# Fitting a minibinder to the CARD14 PDZ domain

The surface we are looking at is built largely from beta strands, with hydrophobic side chains lying beside charged ones. It belongs to our target, the PDZ domain of human caspase recruitment domain-containing protein 14, and a 66-residue minibinder covers it with its second and third helices.

Target sequence: QVTMLAFQGDALLEQISVIGGNLTGIFIHRVTPGSAADQMALRPGTQIVMVDYEASEPLFKAVLEDTTLEEAVGLLRRVDGFCCLSVKVNT

Starting binder: SLEELAAGMSFRELRRLKRSNFRELRRRFEAAGGKSPEALALKRQAAQDYKVQRDIVDEAMRRKAQ

Every structure here is a model, and every effect on binding is a computed estimate that no experiment has checked. We compare each variant with the current lead, the best design so far, and all swaps are in the binder.

## 1. F22K, L25A, Y50F and R54Q

We begin with F22K and L25A in helix 2, plus Y50F and R54Q in helix 3, and predicted affinity is far lower. Lys22 pairs with the target's Asp52 but gives up the ring's broad packing and sits near a like charge, target Lys61. Positions 50 and 54 lose their polar bonds to Asp52, Ala25 no longer reaches target Cys84, and the binder shifts. We cannot blame any one swap, and we keep the starting design.

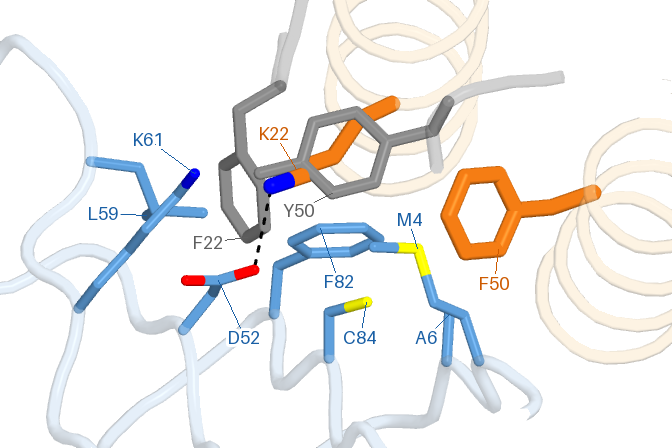
F22K and Y50F, with old side chains in gray, new ones in orange, and target residues including Asp52, Lys61 and Phe82 in blue. Each close-up shows one of several predicted models, with close polar atoms joined by dashes; only those that persist from model to model count as bonds in the text.

## 2. K18D

With K18D, in helix 2, the design is more likely to bind, by the model. The old lysine rests against the target's Leu59, close to the target's positive Lys61. Aspartate keeps the Leu59 contact and forms a salt bridge with Lys61, apparently turning repulsion into attraction. This variant becomes the current lead.

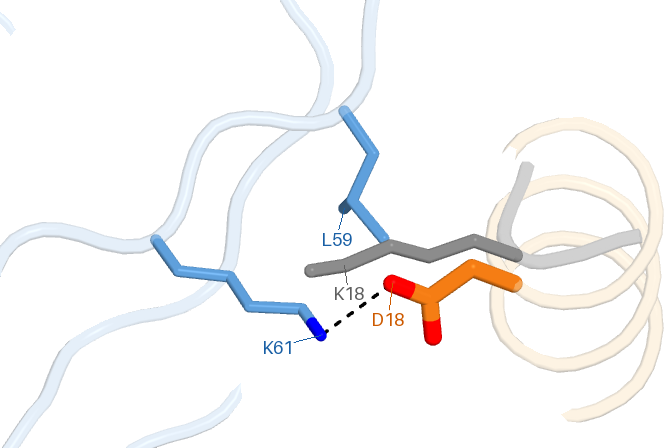
K18D beside target Leu59 and Lys61.

## 3. K51L

K51L, in helix 3, leaves predicted affinity about the same. Lysine already lies against the target's Val2 and Met4, and leucine adds Thr3. Perhaps lysine's long carbon chain supplies most of the useful packing. The current lead stays.

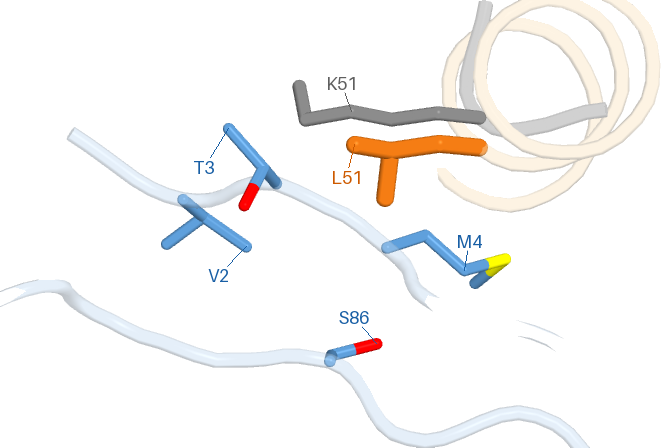
K51L with target Val2, Thr3, Met4 and Ser86.

## 4. F22I, R26V, K35N and R54Q

Combining F22I, R26V, K35N and R54Q makes binding far less likely, by the model. In the current lead, Phe22 is surrounded by target side chains, while Arg26 and Arg54 pair with the target's Glu54 and Asp52; position 35 lies in a binder loop. Losing both salt bridges is a plausible cause, but the variant cannot be placed reliably, so its new contacts are unknown.

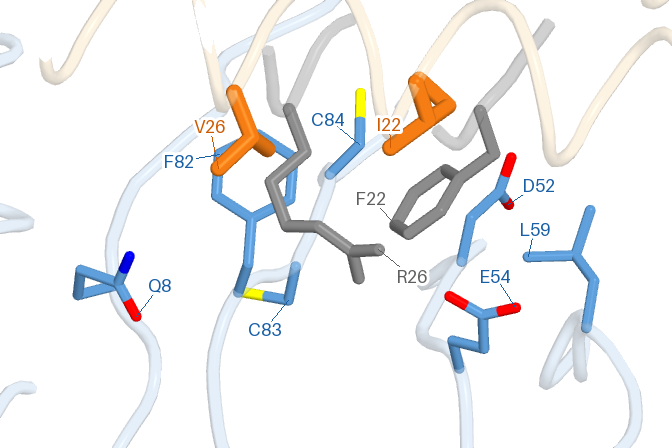
F22I and R26V laid onto the earlier design's pose, near target Asp52, Glu54, Leu59 and Phe82.

## 5. P37A

Next comes P37A, and predicted affinity is essentially unchanged. Neither proline nor alanine at this helix 3 position makes lasting contact with the target, which fits the outcome. We keep the proline.

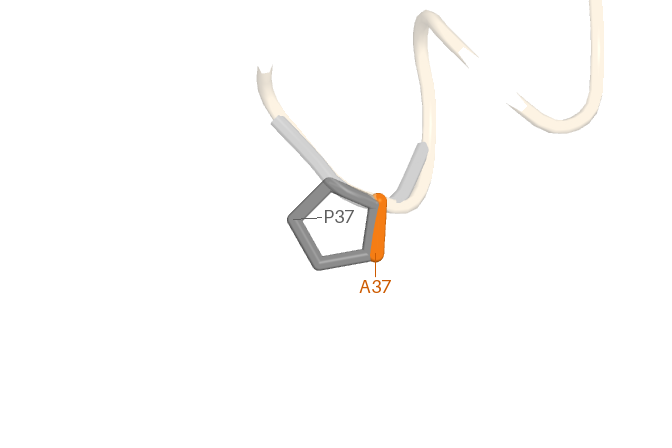
P37A, with no target residue close enough to draw.

## 6. L42A, R44F, K51L and M61I

Now helix 3 takes L42A, R44F, K51L and M61I, and predicted affinity is higher. Position 44 trades a hydrogen bond to the backbone of target Met40 for hydrophobic contact with target Leu5. Leu51 covers the target's Val2, Thr3 and Met4, and the binder's Gln48 gains a hydrogen bond to the Met4 backbone. Positions 42 and 61 have no steady contact before or after.

A closer fit along this target strand may explain the gain. K51L alone makes little difference, but we cannot separate the contributions here. All four swaps enter the current lead.

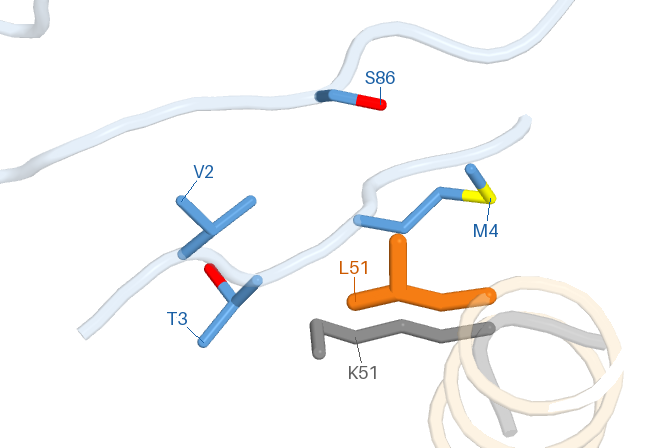
K51L near target Val2, Thr3, Met4 and Ser86.

## 7. Q48I

The Q48I variant is less likely to bind, by the model. Glutamine's amide reaches from helix 3 to the backbone of target Met4, whereas isoleucine cannot make that hydrogen bond and only grazes Thr3 and Met4. This stretch of backbone seems to prefer a polar partner, and Gln48 stays.

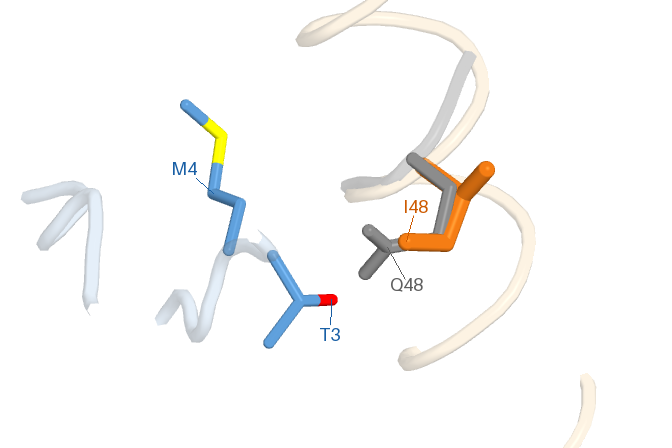
Q48I next to target Thr3 and Met4.

## 8. D18K

D18K restores the original lysine, and predicted affinity is much lower. The salt bridge to target Lys61 disappears, contact with target Leu59 becomes marginal, and the binder's Gln48 loses its hydrogen bond. The charge preference at position 18 appears to hold with the altered helix 3, so we keep aspartate.

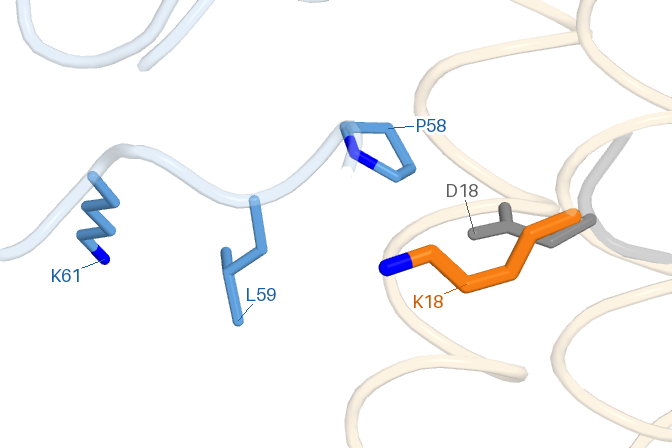
D18K with target Pro58, Leu59 and Lys61.

## 9. F22M, L25Q, F44L and Y50L

With F22M, L25Q, F44L and Y50L together, the model finds binding far less likely. The binder loses aromatic rings that meet the target's Phe82, Leu5 and Met4, along with the hydroxyl that bonds to target Asp52, and position 25 turns polar. Poorer packing is a reasonable guess, though no dependable bound structure emerges to show it. None of these swaps carries forward.

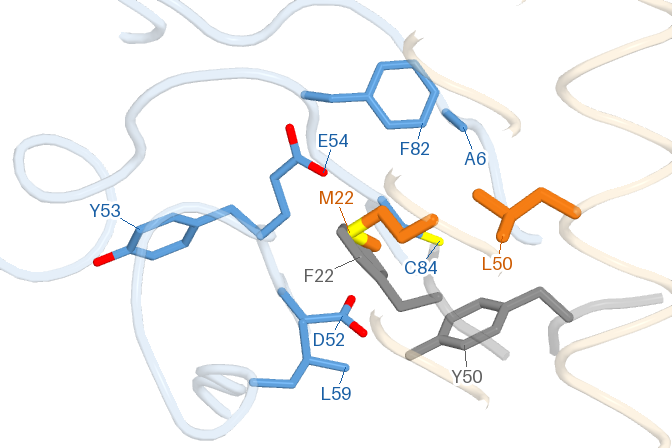
F22M and Y50L with target residues including Asp52, Tyr53, Phe82 and Cys84.

## 10. L25A

On its own, L25A gives higher predicted affinity. Leucine in this helix 2 position touches the target's Ala6, Phe82 and Cys84, while alanine reaches only Phe82. Elsewhere, binder Gln48 gains a hydrogen bond to target Thr3, and binder Tyr50 settles against target Asp52. The smaller side chain may let the helices seat better, and it is probably not what sinks the first variant. Ala25 joins the current lead.

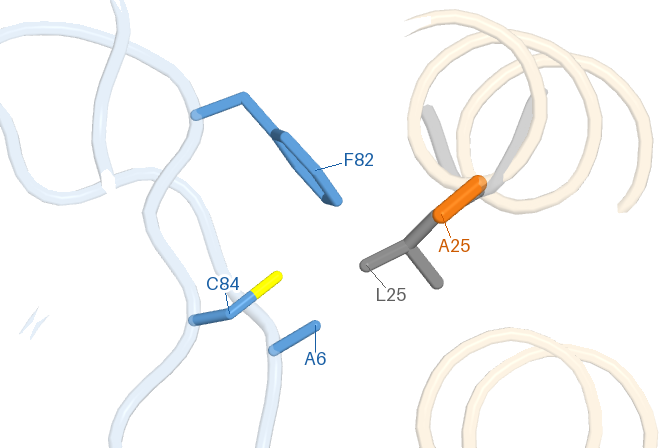
L25A facing target Ala6, Phe82 and Cys84.

## 11. R54A

Predicted affinity is far lower with R54A. From helix 3, this arginine forms a salt bridge with target Asp52, hydrogen-bonds to target Ser86, and lies along the target's Met50 and Lys61. Alanine has neither the reach nor the charge for that job, and the model finds no reliable placement. This single swap suggests that Arg54 is an anchor, and it stays.

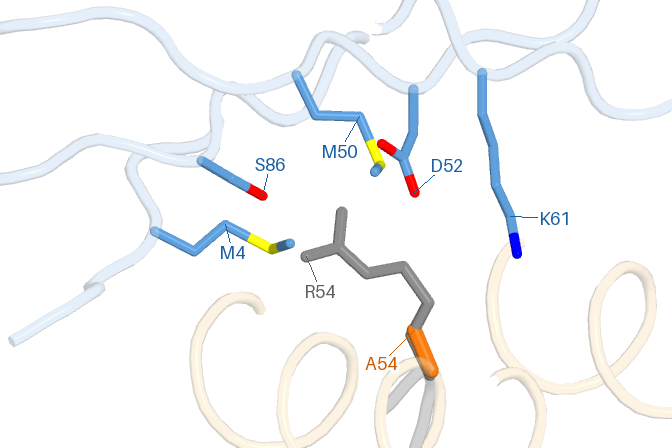
R54A laid onto the earlier design's pose, with target Met50, Asp52, Lys61 and Ser86.

## 12. R26V

R26V leaves the binder far less likely to bind, by the model. The helix 2 arginine pairs with the target's Glu54 and leans against the target's Phe82. Short, uncharged valine presumably cannot fill both roles, although its bound structure is too uncertain to read. We retain Arg26.

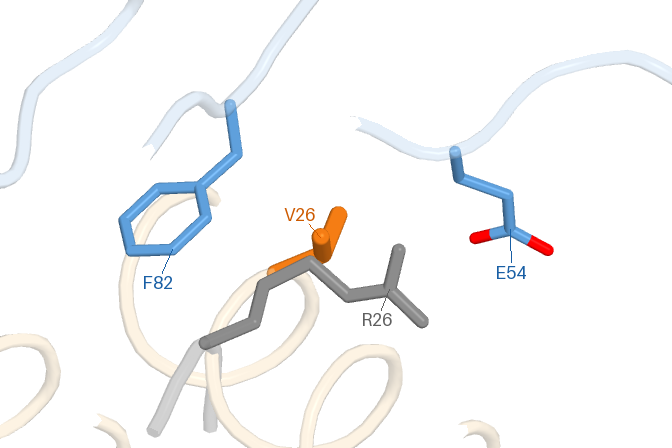
R26V with target Glu54 and Phe82.

## 13. F44Y

After F44Y, predicted affinity holds about level. Either ring extends from helix 3 to target Leu5, and the added hydroxyl shows no new partner. The site seems to accept both, and the current lead keeps phenylalanine.

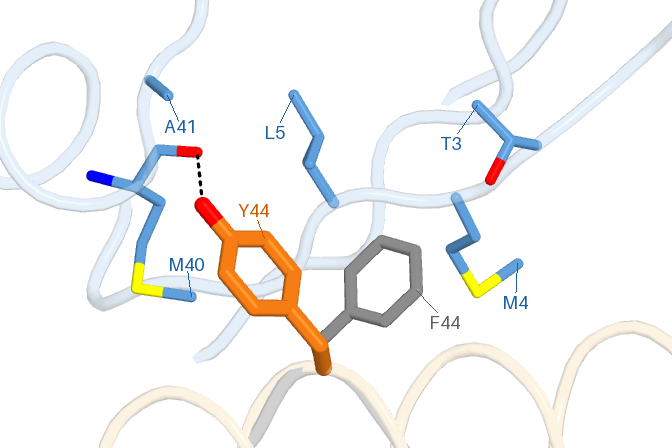
F44Y near target residues including Leu5 and Met40.

## 14. D18L

We return to position 18 with D18L, and the model makes binding much less likely. Leucine loses the salt bridge to target Lys61 and only brushes target Leu59, and the binder moves on the surface. Since a neutral residue fares badly as well as a positive one, aspartate's value probably lies in the attraction itself, beyond removing repulsion. Asp18 remains.

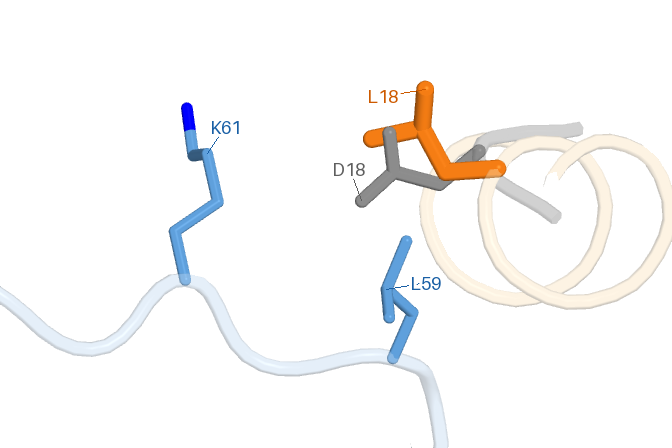
D18L beside target Leu59 and Lys61.

## 15. R23F

R23F, in helix 2, lowers predicted affinity. Phenylalanine still touches target Glu54 but cannot reproduce arginine's salt bridge to it, and binder Asp18 loses contact with target Leu59. A nonpolar ring looks like a poorer partner for this acidic side chain, so Arg23 stays.

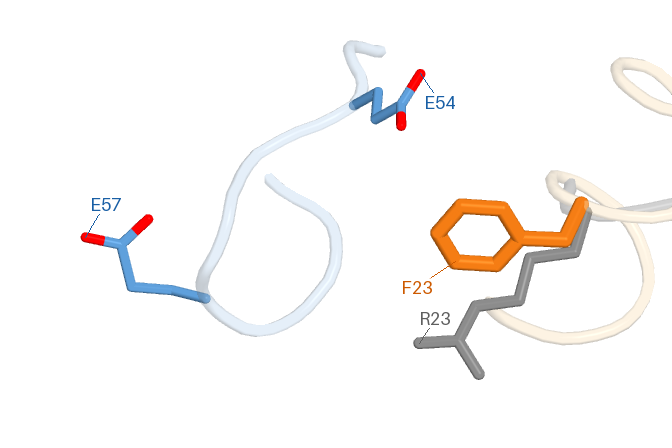
R23F with target Glu54 and Glu57.

## 16. R19L, A47M, Y50H and L51W

The variant carrying R19L, A47M, Y50H and L51W has far lower predicted affinity. Position 19 moves from target Pro58 to Leu59, and position 47 from target Met4 to Leu5, Ala6 and Met40. His50 loses the target's Asp52 and Cys84, Trp51 loses target Val2, and the binder's Gln48 loses its hydrogen bonds. Added bulk may disturb helix 3, but no swap is isolated. The current lead stands.

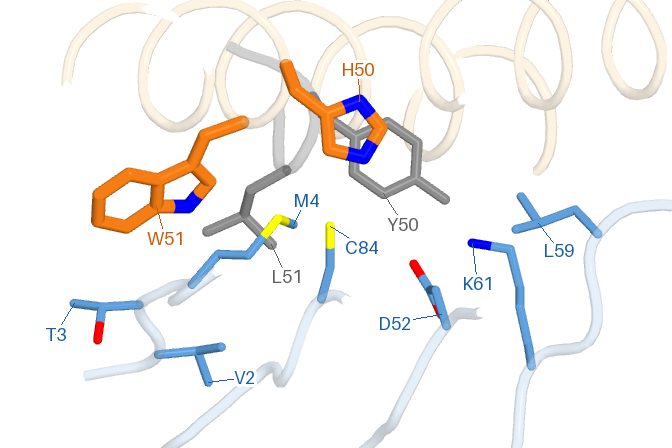
L51W and Y50H with target residues including Val2, Met4, Asp52 and Cys84.

## What this target wants

The best design is variant 10, which carries K18D, L25A, L42A, R44F, K51L and M61I. Its predicted affinity is far higher than the starting binder's, and its interface is modeled with confidence.

Final binder: SLEELAAGMSFRELRRLDRSNFREARRRFEAAGGKSPEALAAKFQAAQDYLVQRDIVDEAIRRKAQ

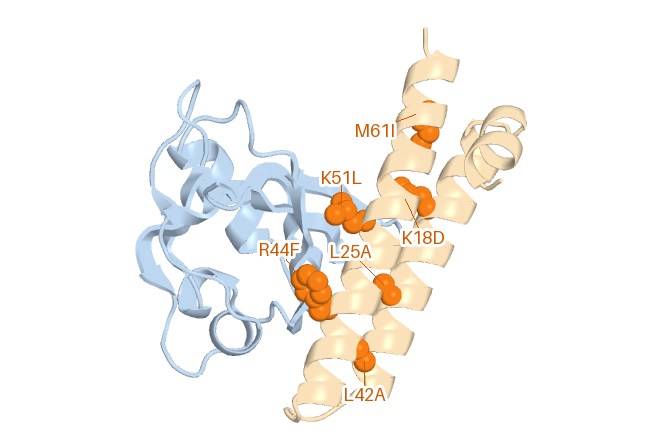
The final complex, with the target in pale blue, the binder in pale orange, and side chains that differ from the start as orange spheres.

The predictions favor matched charges around a hydrophobic center. Single swaps give the clearest support to an aspartate at binder position 18 facing target Lys61, arginine at 54 facing target Asp52 and Ser86, and arginine at 26 facing target Glu54, with a smaller contribution from binder Arg23.

In the center, the favored models set the binder's aromatic Phe22 and Phe29 against target Phe82, and its Tyr50 against target Met4, Asp52 and Cys84, though none is tested alone. Nearby, binder position 25 does better with alanine than leucine. Along the target's first strand, the predictions favor a hydrogen-bonding glutamine at binder position 48, while accepting phenylalanine or tyrosine at 44 and leucine or lysine at 51.

They argue against a positive or nonpolar residue at 18, against nonpolar replacements for those arginines or Gln48, and, more tentatively, against removing several aromatic rings at once or crowding helix 3 with larger side chains.